# Notebook: a nanobody against the helical face of Tsi6

The target is a Tsi6 domain-containing protein from Gammaproteobacteria, possibly one domain of a longer chain. Tsi6 is known as the immunity protein that protects bacteria from the secreted toxin Tse6. The binder is a nanobody (VHH) of 112 residues, numbered sequentially along the chain shown.

Target sequence: MTATDRLSLLQYEHLGLDDVAAAEFKVALGELRKLALGDRYEHHAALHLGDIAEAENRQQLDQTKNWGIGFLQGLTCAQTLTEEQVRALRGVFQAAAKRSLARMPG

Starting binder sequence: EVQLVESGGGLVQAGGSLRLSCVASGINIIGHRMAWYRQPPGNERDWVATISAFHAGYADSVKGRFTVSRDNAKNTLYLQMNSLEPEDTATYYCWDFETEIWGQGTLVTVSS

The predicted pose of the binder on its target:
């Protein structure tokens, strides 16, 4: 299964998302792909973006944000990406979380 | 070492039920996006069901008949299959999106 197949599969398996959440996920994926981090990082980052888009309330969103922070801290600790790359990825996660929060009532 | 091991397959009559298990070892699957796939004899592996931290989704061919669930205490993914049809005959595999690992598969044969 290629990285492209895995990303398509994530979108397919979220077919039950409402139109707004699905559109937000697609935007976030586009931003992620522009970073050109490589298949492994892109795959795992996309899983986090999917969780963020899937969140239905503030508690779920906070959980997905914390998981993303842990992932970014792990990347920083391992020094597998540059600081600039990690900062850019953090921005993608933050933008996705902001969109998801704006979608929520209250 | 990370492993996924499916079990619970077997021979069952049409209309019957089976419960498949996928036991994970070497990782904790809480919150993981995981899926069940199946490969009918002589065919490609088809998506069956996915479970995420928050939701479950199903292929149209199994909606209302199959239920995916997870027991976090047992680190196990389940597929409850009801109202089985001969077309459900396949080897069933579990997949973990996080580790990108397949299980070895468990054979389900549904006789008419």
């Amino acid at each position: 299964m290629t990285a492209t197949d895995r990303l398509s599969l994530l979108q397919y398996e979220h077919l039950g998302l409402d139109d707004v959440a699905a559109a937000e996920f697609k935007v976030a994926l586009g931003e992620l792909r522009k970073l050109a981090l490589g298949d492994r990082y892109e795959h795992h980052a996309a899983l986090h973006l999917g969780d963020i888009a899937e969140a239905e309330n503030r508690q779920q969103l906070d959980q997905t944000k914390n998981w993303g922070i842990g992932f970014l801290q792990g990347l920083t600790c391992a020094q597998t990406l540059t600081e600039e790359q990690v900062r850019a990825l953090r921005g993608v996660f933050q933008a996705a979380a902001k969109r998801s929060l704006a979608r929520m009532p209250g | 070492e990370v492993q996924l091991v499916e079990s619970g397959g077997g021979l069952v009559q049409a209309g019957g039920s089976l419960r498949l298990s996928c036991v994970a070892s070497g990782i904790n699957i809480i919150g993981h996006r995981m899926a069940w796939y199946r490969q009918p004899p002589g065919n490609e592996r088809d998506w069956v069901a996915t479970i995420s931290a928050f939701h479950a989704g199903y292929a149209d061919s199994v909606k209302g008949r199959f239920t995916v669930s997870r027991d976090n205490a047992k680190n196990t993914l389940y597929l409850q299959m009801n109202s089985l049809e001969p077309e459900d005959t396949a080897t069933y595999y579990c997949w973990d999106f996080e580790t990108e690992i397949w299980g070895q598969g468990t054979l389900v044969t549904v006789s008419s």

## The site

Structures and binding effects alike are computed here; plausible as they may be, none is measured.

The site is a mostly helical surface of the target. It offers acidic residues (Asp51, Glu54, Glu56), greasy ones (Leu10, Leu47) and the broad aromatic ring of Trp67. In the starting model, binder Arg33 in CDR1 forms salt bridges with target Asp51 and Glu54. In CDR2, Ser52 and His55 hydrogen-bond to Glu54, while Phe54 packs against Trp67 and its neighbours. In CDR3, Phe97 packs on Leu10 and Leu47, and Glu100 pairs with Arg6.

The starting design is the first baseline. A variant replaces it only when predicted to bind better.

## CDR2 and CDR3 over Glu54 and His43

The first variant carries H55Y and F97N. In this binder, the pair is predicted to reduce binding by a large margin, so the baseline stays. His55 hydrogen-bonds to target Glu54 and Glu56, and Phe97 packs on Leu10 and Leu47; with both replaced, the model settles on no reliable placement. Asparagine is small and polar, so it probably makes a poor substitute for phenylalanine beside two leucines, though the pair does not show which replacement matters more.

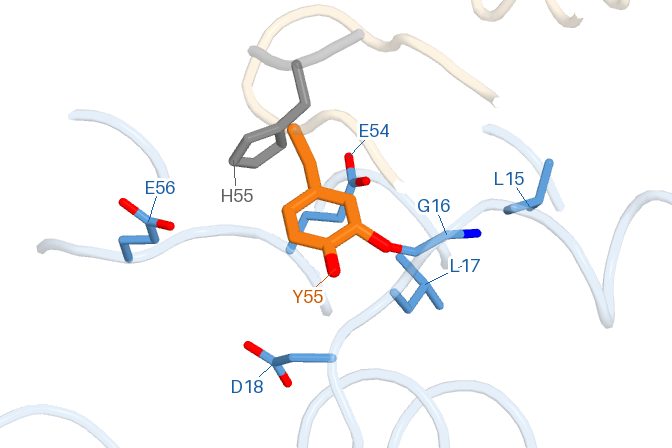
Binder replacement H55Y near target Glu54, Glu56 and Leu15, with the old side chain in gray, the new one in orange and target residues in blue. In every panel, a dashed line is a polar contact in that particular model; a bond that most other predictions lack is treated as absent in the text.

The next variant combines T50H, E98T and E100W. The trio is expected to leave binding about as it is, and the baseline is kept. His50 gains a hydrogen bond to the backbone of target Gly16, where Thr50 has no steady contact. Thr98 still packs on Leu47. Trp100 gives up the salt bridge with Arg6 but stays on His43 and adds Tyr12. The pose shifts: Arg33 reaches Leu15, while His55 loses its bond to Glu54. Gains and losses may simply offset each other.

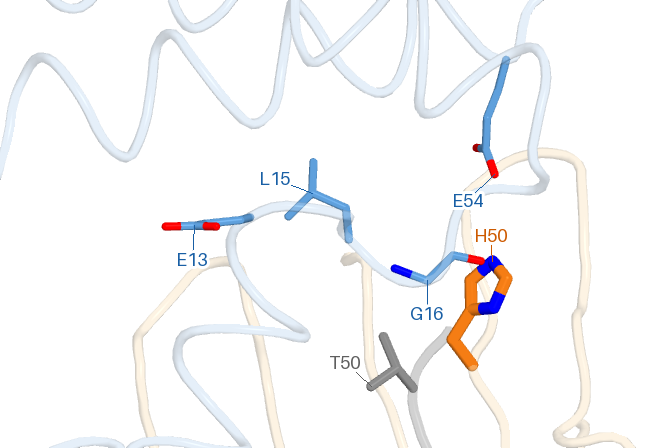
Binder replacement T50H near target Gly16, Leu15 and Glu54.

T50F is tried alone. Predicted affinity after T50F stands below that of the baseline, which remains in place. Phe50 packs on target Leu15, Arg33 also packs there, and binder Tyr37 gains a hydrogen bond to His14. The only listed loss is Phe54's packing on Ala55. These contacts do not explain the decline.

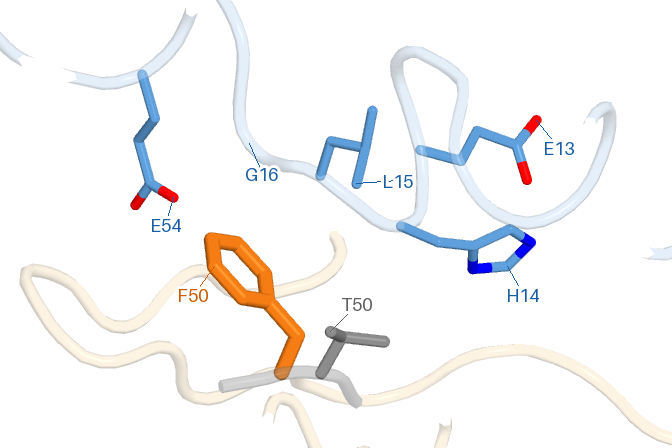
Binder replacement T50F near target Leu15, His14 and Gly16.

## Arg33 and Phe54, the acidic pair and Trp67

This variant joins R33M in CDR1 to F54R in CDR2. With both, the overall complex seems much more loosely bound in the prediction, and the baseline holds. Arg33 bridges target Asp51 and Glu54; Phe54 lies over Glu54, Ala55, Gln60, Thr64 and Trp67. The variant yields no dependable pose. Methionine carries no charge, so it cannot restore the salt bridges, a likely part of the problem, but the share owed to F54R stays unknown.

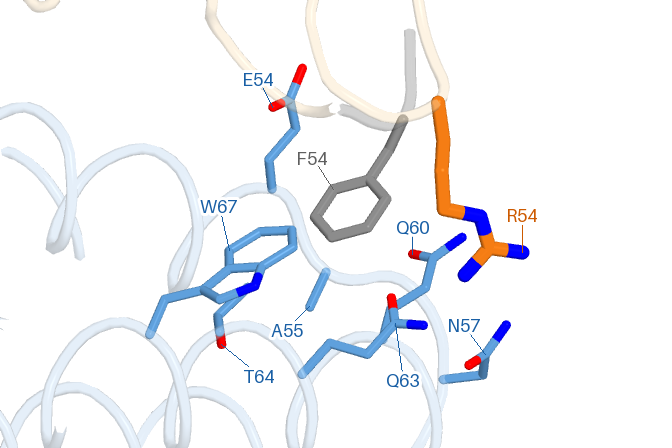
Binder replacement F54R, laid onto the earlier design's pose, near target Trp67, Thr64 and Gln60.

## CDR1 and CDR3, from Trp67 to Asp39

Three replacements come together: G31N, F97Y and E100L. Predicted affinity annotation (G31N, F97Y, E100L): improvement over the baseline. All three are carried forward. Asn31 packs on target Trp67, which Gly31 does not touch. Tyr97 moves from Leu10 and Leu47 to Leu7 and Gln11, and its backbone keeps the hydrogen bond to His43. Leu100 stays against His43 but gives up the Arg6 salt bridge. The new contact at Trp67 may help, since glycine has no side chain to offer, but no single replacement can take the credit.

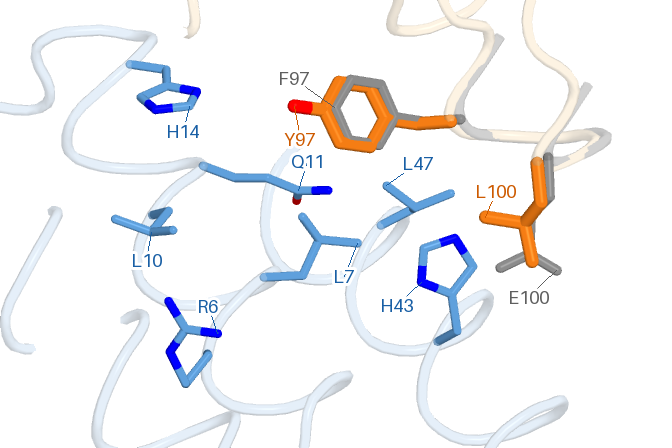
Binder replacements F97Y and E100L near target Leu7, Gln11, His43 and Arg6.

On this new baseline, L100R stands alone. In this binder, L100R is predicted to boost binding, and it joins the baseline. Leu100 packs on target His43; Arg100 keeps that contact and adds a salt bridge with Asp39. Here the effect belongs to one replacement, and the likely reason is charge: a positive side chain meets a negative one.

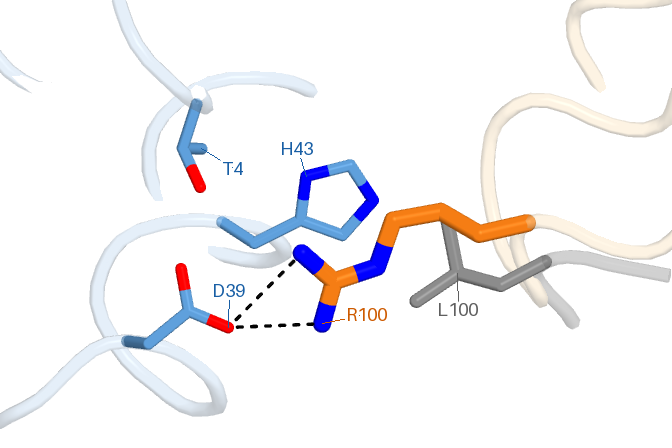
Binder replacement L100R near target Asp39, His43 and Thr4.

## Phe54 and position 97, over Trp67 and Leu47

The variant pairs F54L with Y97L. Together they are expected to leave binding about as it is, so neither is adopted. Leu54 keeps target Glu54, Gln60 and Thr64 but loses Trp67. Leu97 trades Leu7 and Gln11 for Leu47, while its backbone still bonds to His43. Elsewhere, Arg33 gains Leu15, and His55 loses its hydrogen bond to Glu54. Leucine is greasy too, which may be why the pair is tolerated.

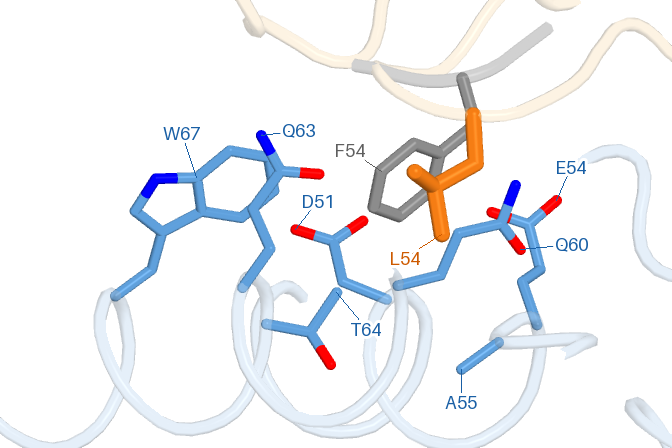
Binder replacement F54L near target Trp67, Thr64, Gln60 and Glu54.

F54L returns, this time with A56G. Predicted affinity after the pair stands about level with that of the baseline, which is unchanged. Leu54 now holds only target Glu54 and Gln60, without Thr64 or Trp67. Ala56 makes just a marginal contact with Leu15, and Gly56 makes none. The pose shifts, bringing Arg33 onto Leu15 and costing His55 its bond to Glu56. The new Arg33 contacts may compensate for what Leu54 gives up.

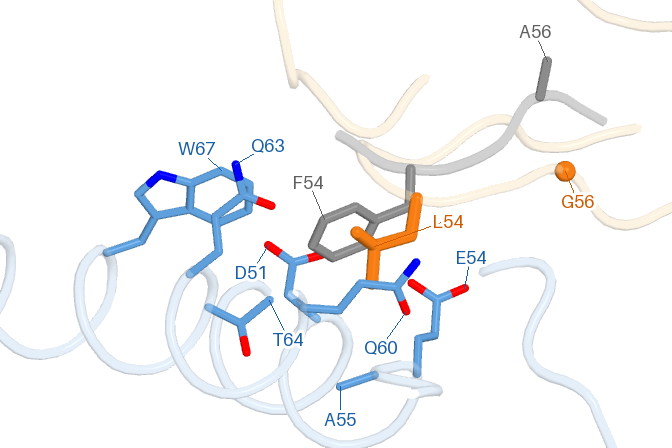
Binder replacements F54L and A56G near target Trp67, Gln60 and Glu54.

I30A in CDR1 is combined with Y97F in CDR3. With these two, the overall complex seems more tightly bound in the prediction, and both enter the baseline. Position 30 has no steady target contact before or after. Phe97 leaves Leu7 but keeps Gln11, adds His14, Leu15 and Leu47, and retains the backbone bond to His43. Arg33 now hydrogen-bonds to the backbone of Leu15. Phenylalanine lacks tyrosine's polar hydroxyl, which may suit this greasier pocket, although I30A is not tested separately.

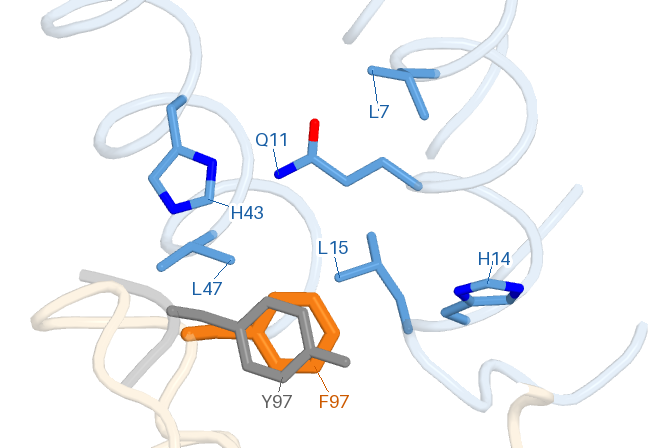
Binder replacement Y97F near target Gln11, His14, Leu15 and Leu47.

## Arg33 and Phe97, the centre of the interface

R33S is a single replacement. Predicted affinity annotation (R33S): large decline from the baseline, which stays. Arg33 forms salt bridges with target Asp51 and Glu54 and also bonds to and packs on Leu15. With Ser33, no trustworthy pose emerges. Serine is short and uncharged, so it probably cannot stand in for any of this.

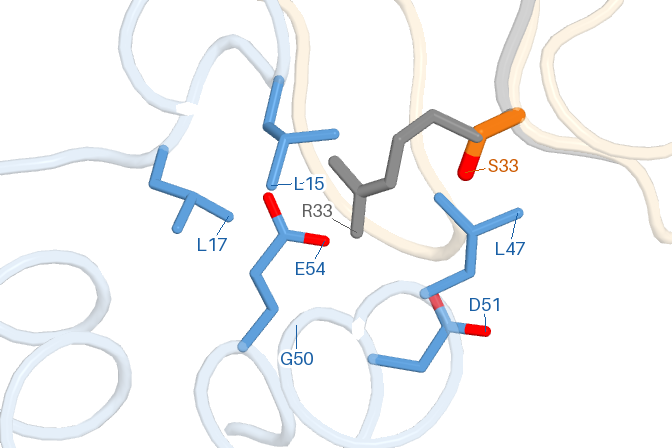
Binder replacement R33S, laid onto the earlier design's pose, near target Asp51, Glu54 and Leu15.

F97R is also made alone. In this binder, F97R is predicted to reduce binding greatly, and Phe97 is retained. The phenylalanine packs among target Gln11, His14, Leu15 and Leu47; the arginine variant has no convincing placement. A charged side chain is likely to be unwelcome beside the two leucines.

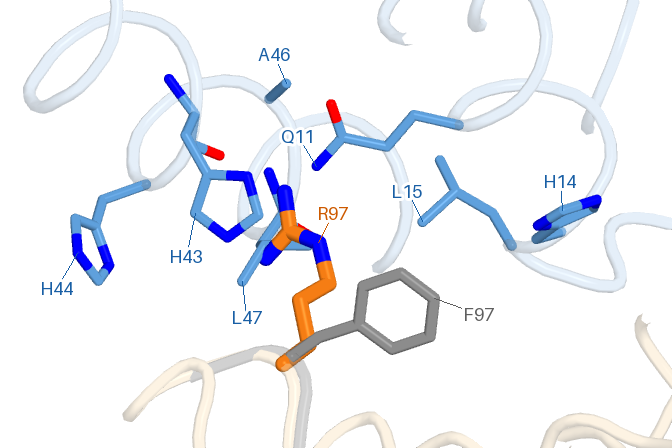
Binder replacement F97R, laid onto the earlier design's pose, near target Gln11, His14, Leu15 and Leu47.

Both positions change in the variant with R33Y and F97I. The pair is expected to weaken binding severely, and the baseline stands. Tyr33 hydrogen-bonds to target Asp51 and packs on it, but the salt bridges and the Leu15 contacts are gone. Ile97 has no steady contact at all, and the pose shifts. Isoleucine is hydrophobic, so greasiness alone does not seem to secure position 97; the loss of arginine's charge at 33 may contribute as well.

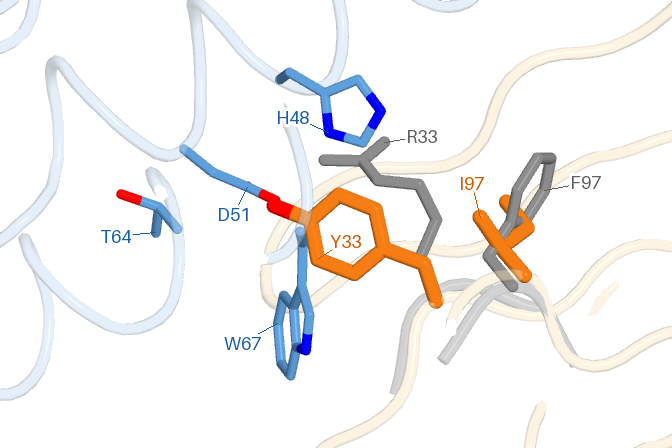
Binder replacements R33Y and F97I, with the old binder laid onto the new pose, near target Asp51, Thr64 and Trp67.

H55G is paired with F97Y. Predicted affinity after the pair stands far below that of the baseline, which is kept. His55 packs on target Glu54 and Glu56, whereas Gly55 only grazes Ala36 and Gly38. Tyr97 packs on Glu84, so the binder sits in a different pose altogether. Glycine has no side chain to hold the acidic residues, a possible factor, but the two replacements cannot be separated.

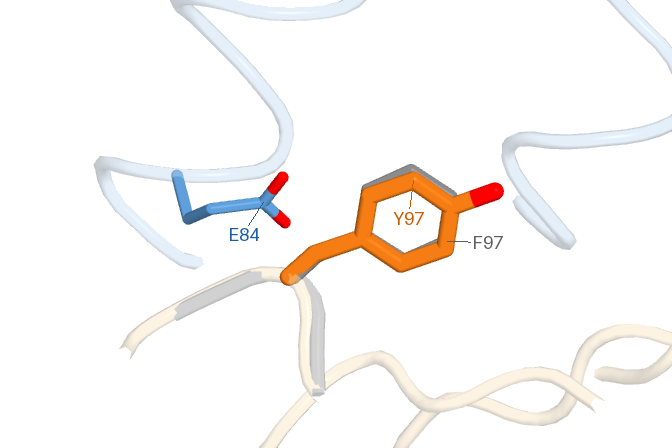
Binder replacement F97Y, with the old binder laid onto the new pose, near target Glu84.

## The rim, from Gly16 and Glu54 to Asp39

N31G, T50K and R100T arrive together. With all three, the overall complex seems much more loosely bound in the prediction, so none is adopted. Gly31 loses target Trp67. Lys50 gains a salt bridge with Glu54 and a bond to the backbone of Gly16, but gives up Thr50's bond to the backbone of His14. Thr100 packs on Arg6 and His43 without the Asp39 salt bridge. Uncharged threonine cannot replace that bridge, which may outweigh the gains at Lys50.

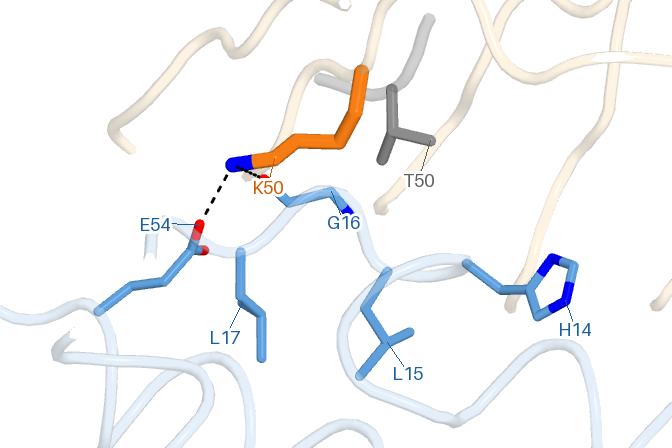
Binder replacement T50K near target Glu54, Gly16, Leu15 and His14.

S52K is tested by itself. Predicted affinity annotation (S52K): decline from the baseline, which remains. Ser52 has one hydrogen bond to target Glu54. Lys52 forms a salt bridge there, bonds to the backbone of Leu15 and Gly16, and packs on Leu15. Asn31 meanwhile loses Trp67. On paper the lysine gains more than it loses, so the contacts leave the result largely unexplained.

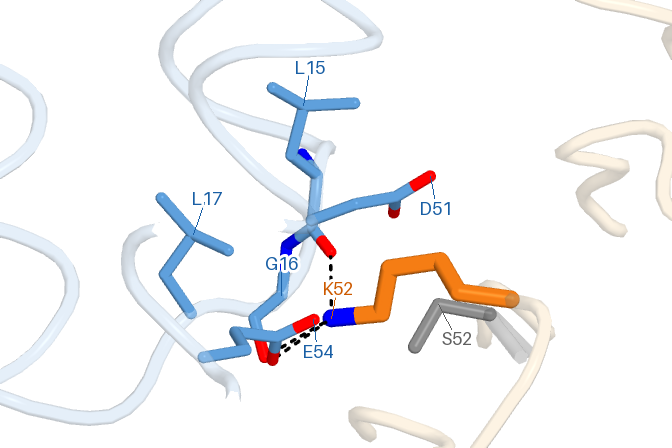
Binder replacement S52K near target Glu54, Leu15 and Gly16.

The next variant holds S52L and E98D. In this binder, the pair is predicted to reduce binding, and the baseline is unchanged. Leu52 packs on target Leu15 and Glu54 but has no hydrogen bond to Glu54. Asp98 makes only slight contact with His44 and Leu47. Arg33 moves off Leu15 onto Leu47, and Asn31 again loses Trp67. Leucine's lack of polarity may matter, but S52K keeps a polar link and also falls short, so this cannot be the whole account.

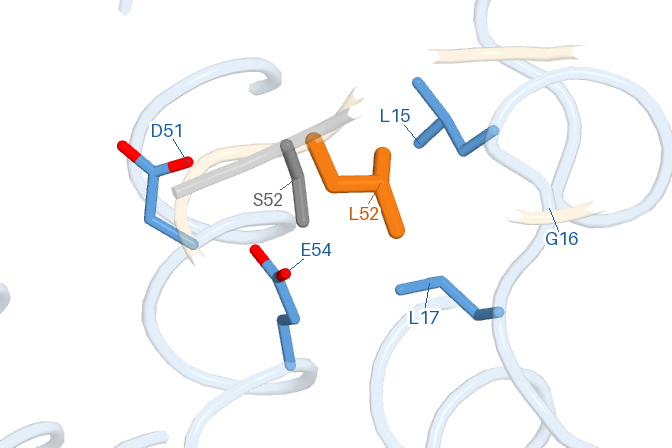
Binder replacement S52L near target Glu54, Leu15 and Gly16.

E98A isolates position 98. It is expected to leave binding about as it is, and Glu98 stays in the baseline. Glu98 packs on target Leu47; Ala98 lies only loosely near His43, His44 and Leu47. The glutamate's charge has no listed partner, so removing it probably costs little.

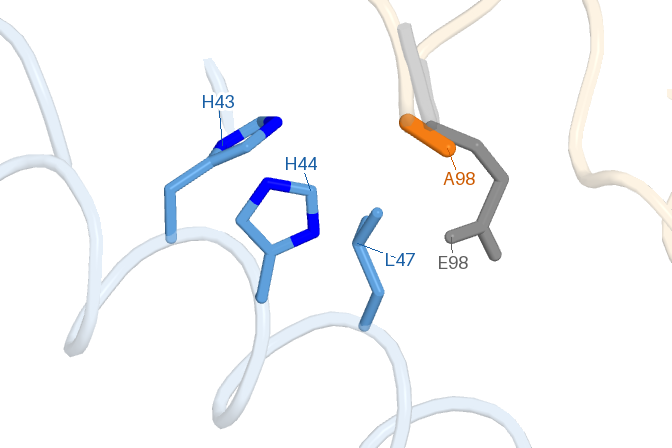
Binder replacement E98A near target His43, His44 and Leu47.

H55K, F97Y and R100T form another trio. Predicted affinity after the three stands far below that of the baseline, which is retained. Lys55 forms a salt bridge with target Glu56 but no longer packs on Glu54. Tyr97 moves to Leu7 and Leu10, keeping its backbone bond to His43. Thr100 merely skims His43. The pose shifts and Arg33 loses Leu15. The missing charge pair with Asp39 is again a plausible contributor, not an isolated cause.

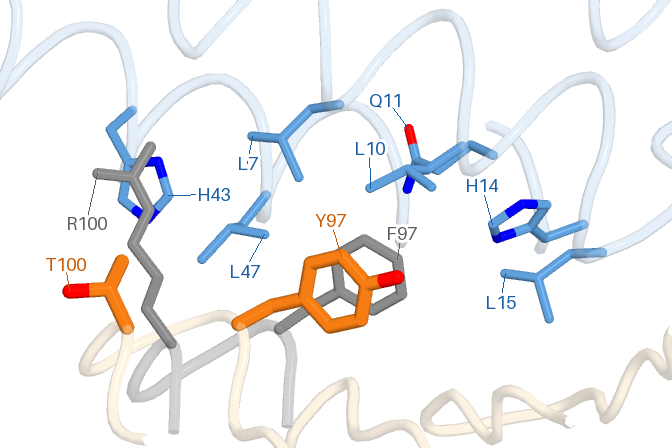
Binder replacements F97Y and R100T near target Leu7, Leu10, Leu47 and His43.

N31L is a lone replacement in CDR1. With N31L, the overall complex seems about as tightly bound in the prediction, and Asn31 is kept. Both side chains pack on target Trp67, which may explain the tie. Glu98 loses its packing on Leu47, a contact that E98A also suggests is dispensable.

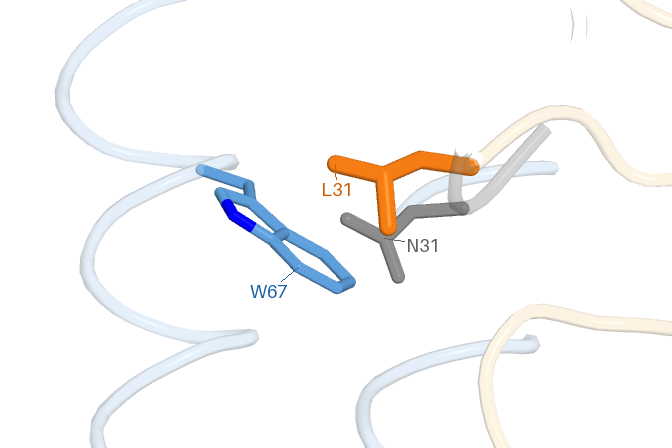
Binder replacement N31L near target Trp67.

## The assembled interface

The overall best is the baseline set by I30A and Y97F. Relative to the start it carries I30A, G31N and E100R, with position 97 back to its original phenylalanine. Its predicted affinity is far above that of the starting design, and its modelled interface is confident.

Final binder sequence: EVQLVESGGGLVQAGGSLRLSCVASGINIANHRMAWYRQPPGNERDWVATISAFHAGYADSVKGRFTVSRDNAKNTLYLQMNSLEPEDTATYYCWDFETRIWGQGTLVTVSS

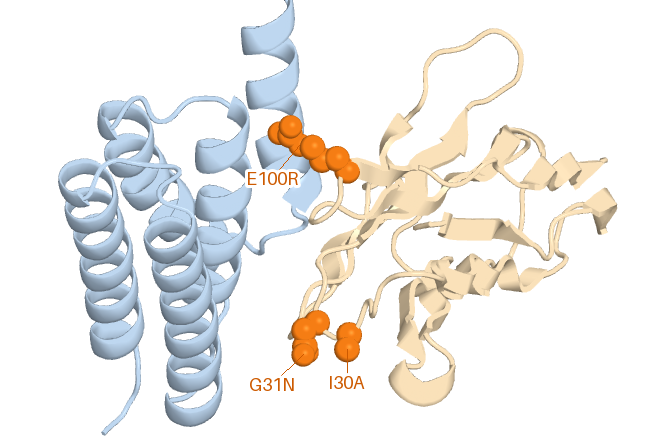
The whole final complex, with the target in pale blue, the binder in pale orange and the side chains that differ from the start as orange spheres.

## What this target wants from a binder

The predictions favor a positive charge at each of two places. Arg33 should face target Asp51 and Glu54: serine alone is enough to lose the pose, and the variants with methionine or tyrosine also fail. Arg100 should face Asp39, as L100R shows in isolation; threonine there appears only in poor combinations.

Between them, position 97 favors phenylalanine against Gln11, His14, Leu15 and Leu47. Arginine is clearly disfavored. Asparagine and isoleucine look poor, but only in company. Tyrosine and leucine can be accommodated in some settings.

Over Trp67, position 31 favors a side chain that can pack, whether asparagine or leucine. Position 54 accepts phenylalanine or leucine, while arginine is doubtful.

Around Glu54, the small Ser52 is best left alone, since both larger replacements decline, for reasons the contacts do not settle. Thr50 is also a sound choice: phenylalanine there weakens the early baseline, though histidine is tolerated in combination. His55 looks worth keeping, but every variant that changes it changes position 97 too. Position 98 is forgiving, and there alanine serves about as well as glutamate.